Biochemist: How does a nanobody grip a surface where a few greasy side chains lie among many charged ones? Our target is an HTH hxlR-type domain-containing protein from Methanobrevibacter, possibly just one domain of it.

The target sequence is: MNVNTQLKNFPIDNVIQLIRKKWVVQIINDLFFGKTRFHEFKEDKPKLSNRVLSSCLKEMEDNGLIKRIVDKYDKKNVRYYLTEKGRSLNKIIYEMAIFSVDSEDYTDQTKDELKTVFKERLL

The starting nanobody is: QLQLVESGGGLVQAGGSMRLSCAASGTSNILAMGWHRQAPGKQRELVAKIVSSTTYYDDSVKGRFTISRDNTKNTVYLQMNSLKVEDTAVYYCAAASLSNPDLLYWGQGTQVTVSS

Modelled complex:
């Protein structure tokens, strides 16, 4: 049985390869919410080590999802931004967020507020 | 963890204006930010709230107060115009994060005193 041959040619597989690592989706979401610095990505992720974050950011850069910008006059001033390719994942991240909101036991007011925020930040 | 730092406040004459500021630090994923106030002997009440670009105002301040937000700094402002003695209260910044959206975080409060 050669299931791998079918999966290799499946159109969605390329997107799966881009986002399957646990932290990639969370970091993309953080970038849509305005985080740009290494320490900002770690603030709410206690299990994310410096080594893993560095590896994740490097992989995202190599895949063309983000760009790393170093200040000309201050080499410690490093920021990360979504590329146009990275930004094109916005609707995928949005639908993941909406699914989670509708699946959780929030009040109707909280659900409406959450959806308002995700709509503005991602759409 | 979300931390809120208020600034502004003080003494102002009736009819005057004042601007409060509140900066959120820690998590950058903010659901909502706003202002509550508590006058002596009264319950803390919502004054104004902003969710994304949508604003809410209590009827008692509508038309006189304006809430605005600088998303790049996670900072919310309350511009208070045409102040009345009845606006005298401790004003608290409040915020909710996306990671715990039913929990409000509170600032320490800043006194606003409106004299006639």
């Amino acid at each position: 049985m050669n299931v791998n041959t079918q999966l290799k040619n499946f159109p969605i597989d390329n997107v799966i390869q881009l986002i399957r690592k646990k932290w990639v989706v969370q970091i993309i979401n953080d970038l849509f919410f305005g985080k740009t610095r290494f320490h900002e990505f770690k603030e709410d992720k206690p299990k994310l080590s410096n080594r893993v974050l560095s590896s994740c950011l490097k992989e995202m850069e190599d895949n063309g999802l983000i760009k790393r910008i170093v200040d000309k006059y201050d080499k410690k001033n490093v920021r990360y931004y979504l590329t146009e390719k990275g930004r094109s994942l916005n609707k995928i991240i949005y639908e993941m967020a909406i699914f989670s909101v509708d699946s959780e036991d929030y009040t109707d007011q909280t659900k409406d507020e959450l959806k308002t925020v995700f709509k503005e930040r991602l759409l | 963890q979300l931390q809120l730092v208020e600034s502004g406040g003080g003494l102002v004459q009736a009819g005057g204006s004042m601007r409060l500021s509140c900066a959120a630090s820690g998590t950058s994923n903010i659901l909502a930010m706003g202002w509550h106030r508590q006058a002596p002997g009264k319950q803390r009440e919502l004054v104004a709230k902003i969710v994304s670009s949508t604003t809410y105002y209590d009827d008692s301040v509508k038309g006189r107060f304006t809430i605005s937000r600088d998303n790049t700094k996670n900072t919310v402002y309350l511009q208070m115009n045409s102040l009345k003695v009845e606006d005298t209260a401790v004003y608290y910044c409040a915020a909710a994060s996306l990671s715990n959206p039913d929990l409000l975080y509170w600032g320490q409060g800043t006194q606003v005193t409106v004299s006639s």

Structural biologist: In general, it has to cover nonpolar surface while giving partners to the polar groups it buries. Here, all structures are computer-generated, and effects on binding are predicted by scoring them rather than measured. Numbering runs sequentially along each chain, without an antibody scheme.

Biochemist: What does S52R do in the nanobody's CDR2?

Structural biologist: S52 lies against target T116 and E120, hydrogen-bonding to the latter. The mutant is predicted to bind worse. It has no reliable pose, but arginine may be too large here despite its complementary charge.

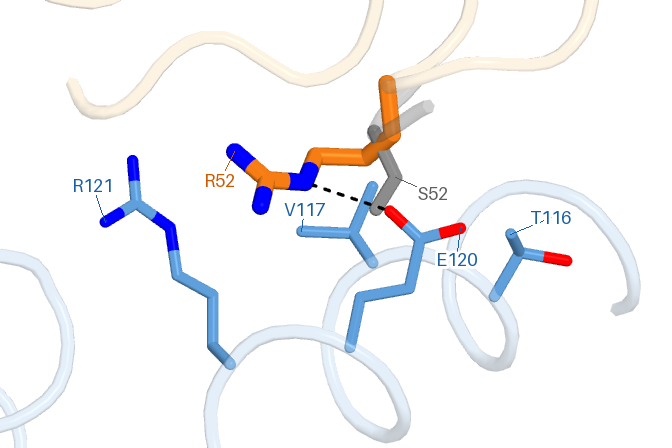
S52R near target T116 and E120, with the old side chain gray, the new one orange and target residues blue. In every panel, a dashed line is a polar contact in that particular model; only those that persist from model to model count as bonds in the text.

Biochemist: And N29Y, in CDR1?

Structural biologist: Binder N29 hydrogen-bonds to target D30 and rests on F33. The modelled interaction gets stronger, making this the current lead. Tyrosine keeps both partners and adds hydrogen bonds to the D30 backbone and the target's own N29. A ring with a polar tip probably suits this mixed patch.

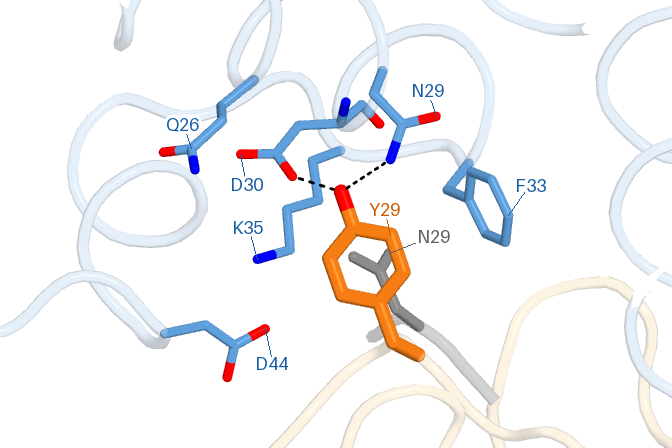
N29Y beside target N29, D30 and F33.

Biochemist: What about P101Q, in CDR3?

Structural biologist: P101 nestles against target Y106, T110 and L114. Glutamine is far inferior by the score and cannot be placed with confidence. Proline's compact ring may both fit this surface and hold the loop in shape.

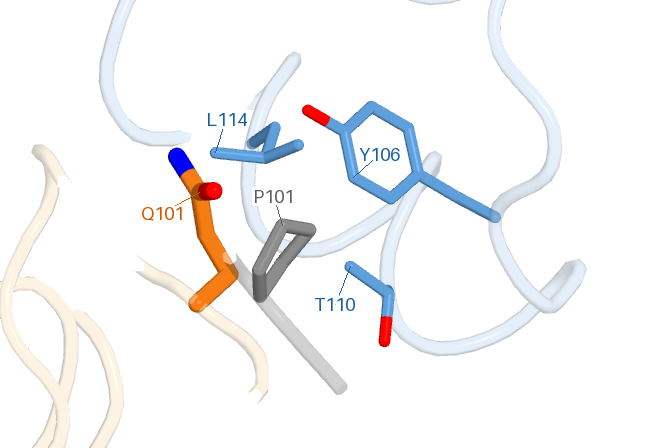
P101Q near target Y106, T110 and L114.

Biochemist: How does G26D/Y29R fare?

Structural biologist: Binder G26 grazes target D44, while Y29 engages target N29, D30 and F33. The pair is predicted to bind worse. D26 finds no steady partner, and R29 only brushes target F33 and D44. Losing tyrosine's contacts is a plausible cause, though the mutations aren't separated.

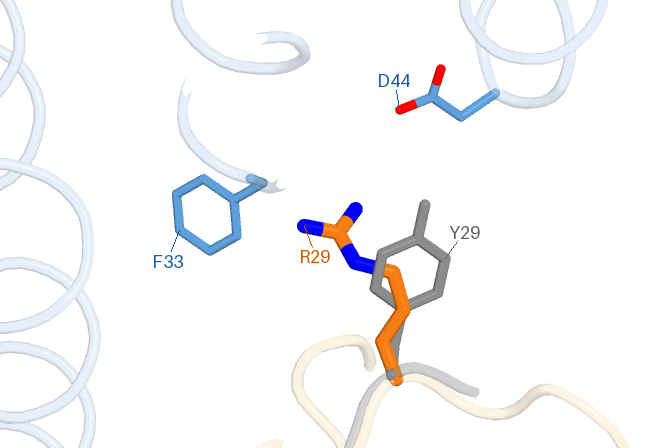
Y29R near target F33 and D44, with the old binder overlaid on the new pose.

Biochemist: What happens with K49H?

Structural biologist: K49, in CDR2, forms a salt bridge with target E113. The modelled interaction gets weaker. Histidine hardly reaches E113, and being shorter and mostly neutral, it presumably cannot replace that charge pair.

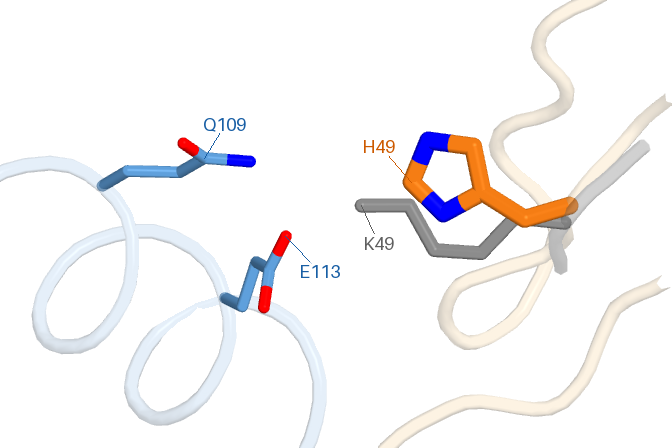
K49H beside target Q109 and E113.

Biochemist: And two aromatics in CDR1, G26Y/I30W?

Structural biologist: Binder G26 and I30 just skim target D44 and V117, respectively. This variant is less likely to bind, by the model. Y26 leans on target E43, but W30 has no stable contact. Hydrogen bonds from binder T27 and S28 to target D44 and K35 disappear, suggesting the loop shifts.

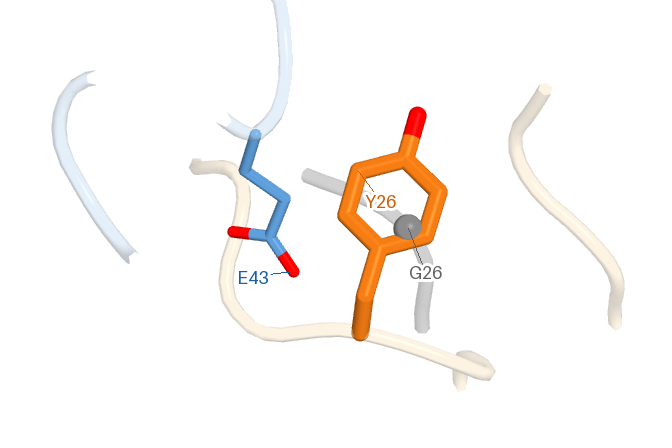
G26Y near target E43, with the old binder overlaid on the new pose.

Biochemist: What does L98K do?

Structural biologist: L98, in CDR3, sits against target F33, V117 and F118. Predicted binding is much worse, and no trustworthy pose emerges. Burying a charge among those hydrophobic side chains is probably costly.

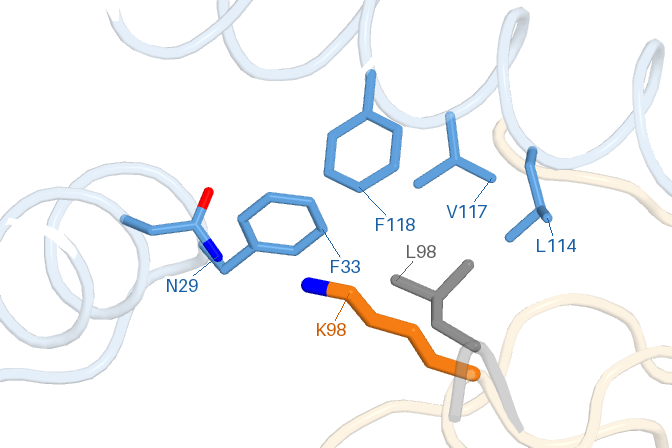
L98K near target F33, V117 and F118.

Biochemist: What about methionine, P101M?

Structural biologist: It replaces the proline lying on target Y106, T110 and L114, and the modelled interaction gets far weaker. The pose is uncertain, but since methionine is nonpolar, the result suggests proline's shape or rigidity matters beyond hydrophobicity.

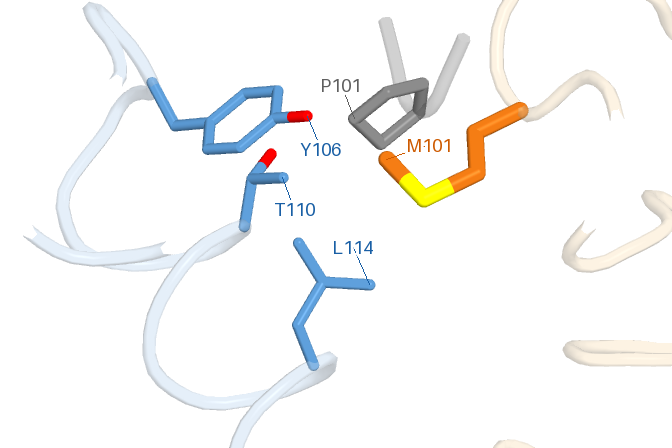
P101M beside target Y106, T110 and L114.

Biochemist: How does the round with S52H go?

Structural biologist: In the current lead, S52 touches and hydrogen-bonds to target E120. Histidine is far inferior by the score, with no dependable pose. As with arginine, the space may be too tight.

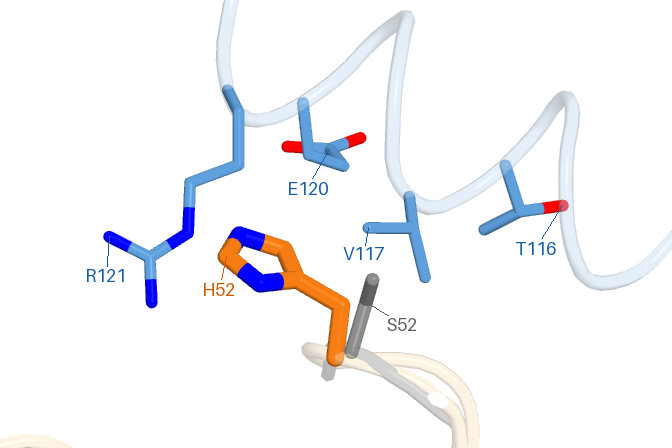
S52H near target T116, V117, E120 and R121.

Biochemist: And I30F/L103K?

Structural biologist: Binder I30 grazes target V117, and L103, in CDR3, has no steady contact. The pair is predicted to bind worse. Neither new residue engages the target, but binder Y29 loses its hydrogen bonds to target N29 and D30 and now meets V117 and R121, so the harm may be indirect.

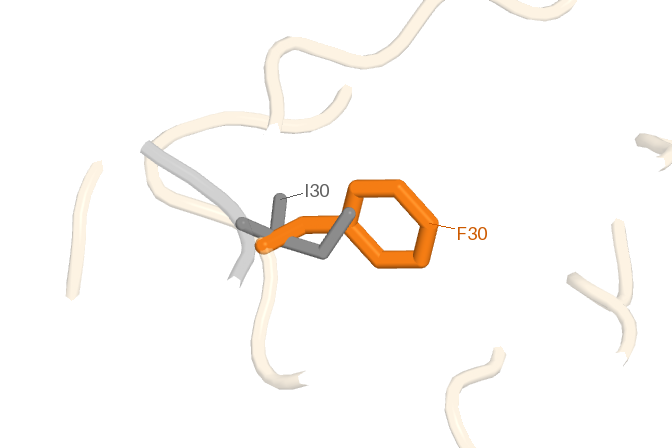
I30F, with no target residue close enough to draw.

Biochemist: Does one extra methylene, D102E, matter?

Structural biologist: D102, in CDR3, hydrogen-bonds to target T110. Glutamate is superior by the score and joins N29Y in the current lead. It retains that bond, packs against target Y106 and T110, and hydrogen-bonds to both the side chain and backbone of T107. The longer reach probably explains the gain, although binder Y29 loses its bond to target N29.

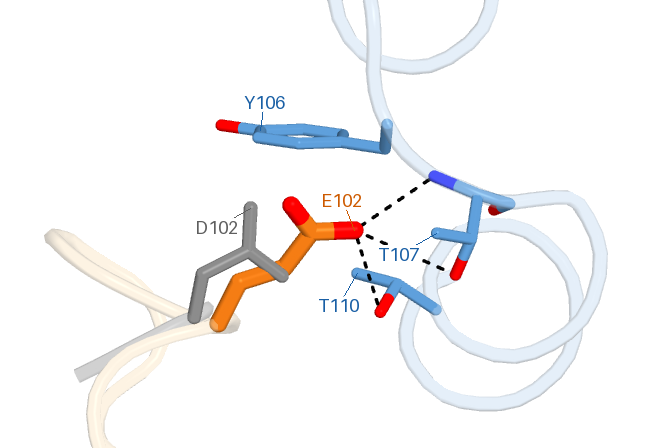
D102E beside target Y106, T107 and T110.

Biochemist: What about K49L?

Structural biologist: This removes the lysine paired with target E113. Binding becomes much less likely, by the model. Leucine only brushes target Q109 and E113. Together with histidine's result, that points to the salt bridge as this position's job.

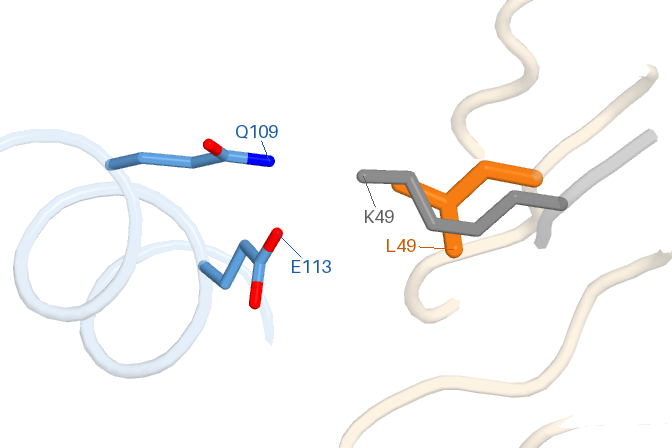
K49L near target Q109 and E113.

Biochemist: And removing a side chain with S28G?

Structural biologist: S28, in CDR1, makes glancing contact with target K35 and D44. Predicted binding is essentially unchanged, and the current lead keeps serine. Glycine has no steady contact, and binder T27 loses its hydrogen bond to target D44, so these interactions seem to contribute little.

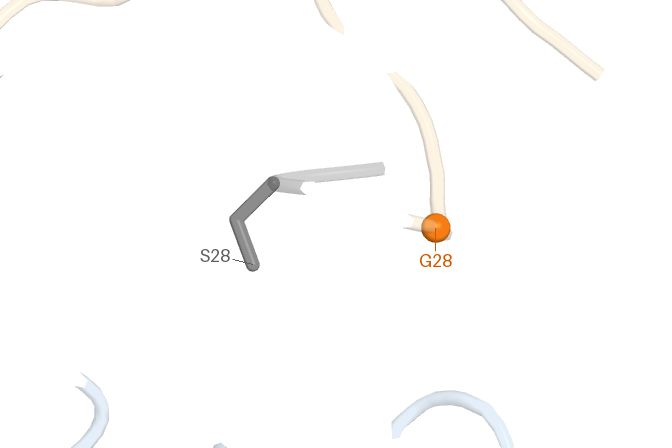
S28G, with the old binder overlaid on the new pose and no target residue close enough to draw.

Biochemist: How does V51H fare?

Structural biologist: V51, in CDR2, rests against target E113. The modelled interaction gets weaker. Histidine touches target E113 and T116 and even hydrogen-bonds to the E113 backbone, but binder S52 loses its packing on target E120, and binder T27 its bond to D44. The larger ring may disturb the surrounding fit.

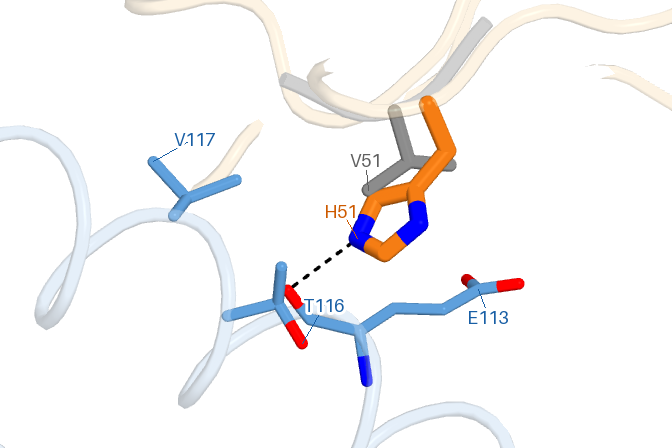
V51H beside target E113, T116 and V117.

Biochemist: What does T27H/A32S do in CDR1?

Structural biologist: Binder T27 hydrogen-bonds to target D44, while A32 has no stable contact. The pair is predicted to bind better, so both enter the current lead. H27 lies against target E43 and D44, and S32 still has no steady partner. Broader coverage of those acidic residues may help, but neither mutation can take the credit alone.

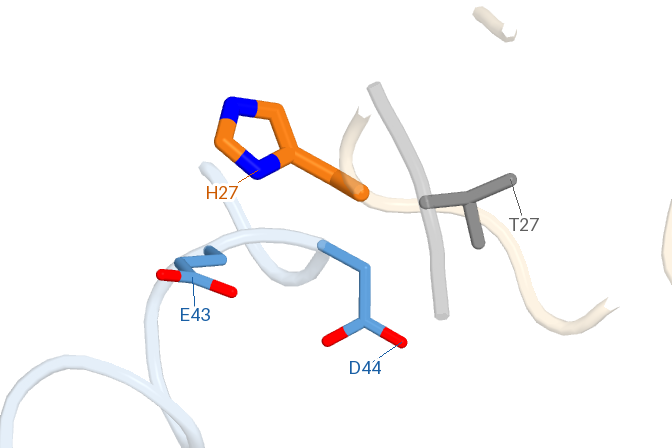
T27H near target E43 and D44.

Biochemist: And Y29K?

Structural biologist: Binder Y29 now hydrogen-bonds to target D30 and rests on F33 and K35. Lysine is inferior by the score. It still touches target F33 and forms salt bridges with D30 and D44, but comes close to the positive K35. That repulsion and the missing ring may outweigh the new charge pairs.

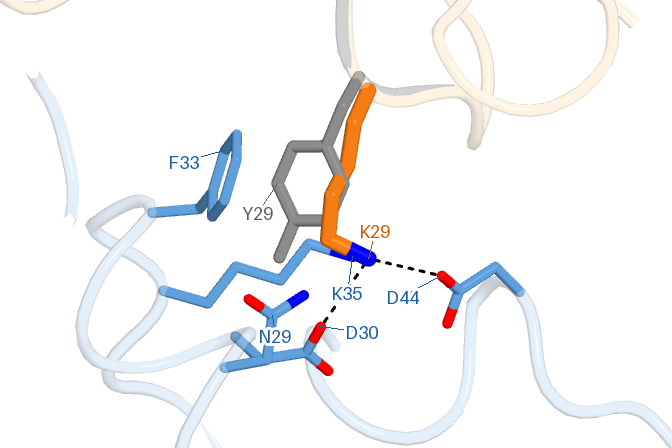
Y29K beside target D30, F33, K35 and D44.

Biochemist: What about S53Y/P101W?

Structural biologist: S53, in CDR2, skims target E120, while binder P101 meets target Y106, T110 and L114. The modelled interaction gets much weaker, leaving no credible pose. That fits the other proline replacements, though S53Y may contribute.

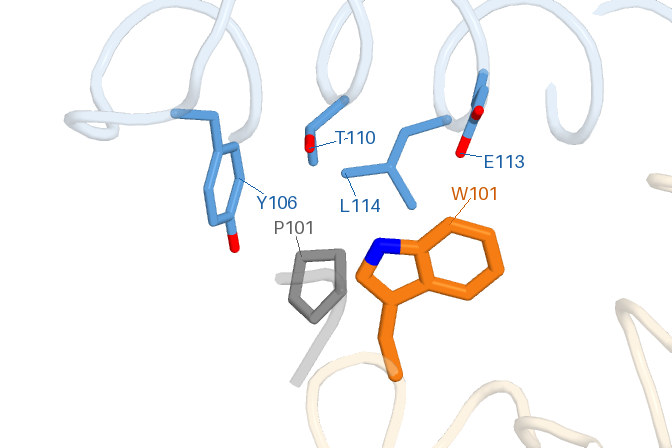
P101W near target Y106, T110 and L114.

Biochemist: How does Y29N/S52I compare?

Structural biologist: Binder Y29 contacts target D30, F33 and K35, and binder S52 hydrogen-bonds to target E120. The pair is predicted to bind far worse. Asparagine merely grazes target K35, while isoleucine touches V117 and E120 without a hydrogen bond. Both sites lose a polar anchor, and either loss could matter.

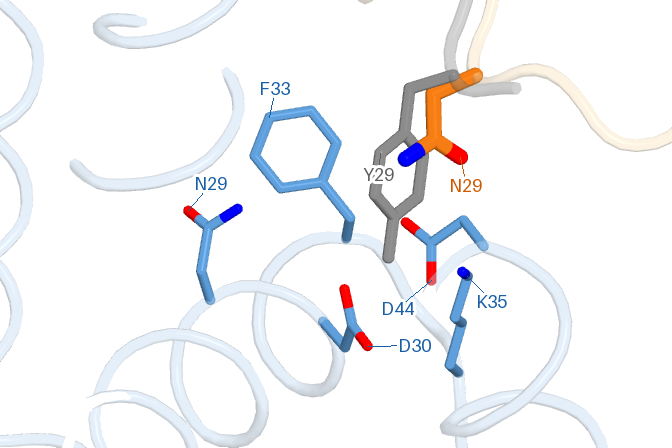
Y29N beside target D30, F33 and K35.

Biochemist: Which design ranks highest overall?

Structural biologist: The one carrying T27H/N29Y/A32S/D102E. It is predicted to bind far better than the start, with moderate confidence in its modelled interface.

Its sequence is: QLQLVESGGGLVQAGGSMRLSCAASGHSYILSMGWHRQAPGKQRELVAKIVSSTTYYDDSVKGRFTISRDNTKNTVYLQMNSLKVEDTAVYYCAAASLSNPELLYWGQGTQVTVSS

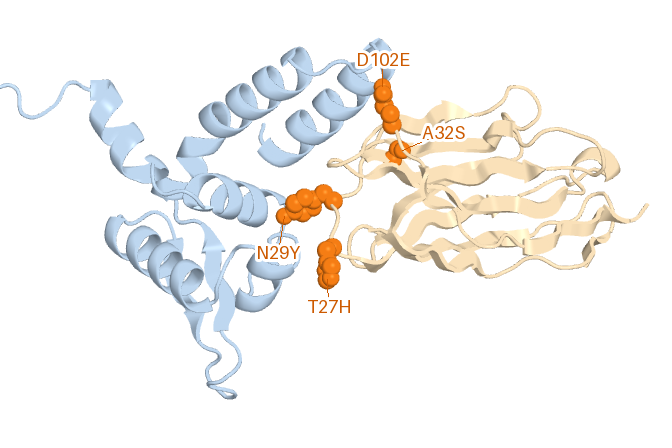
The whole final complex, with the target pale blue, the binder pale orange and side chains that differ from the start as orange spheres.

Biochemist: So what does this target want from a binder?

Structural biologist: The predictions favor a nonpolar center, with binder L98 on target F33, V117 and F118, and the compact binder P101 on target Y106, T110 and L114. Binder L31 also covers target E113 and L114, although no mutation tests it.

Around that center, they favor polar groups of suitable reach: a positive K49 for target E113, a small hydroxyl-bearing S52 for target E120, and the longer acid E102 for target T107 and T110. Binder Y29 offers a ring to target F33 and a hydrogen bond to D30. H27, against target E43 and D44, is supported only together with binder S32.

They argue against a charge at binder position 98, replacing P101, breaking the K49 salt bridge, or adding bulk at 51 and 52. Acidic as the site is, extra positive charge at 29 or 52 is no substitute for fit in these models.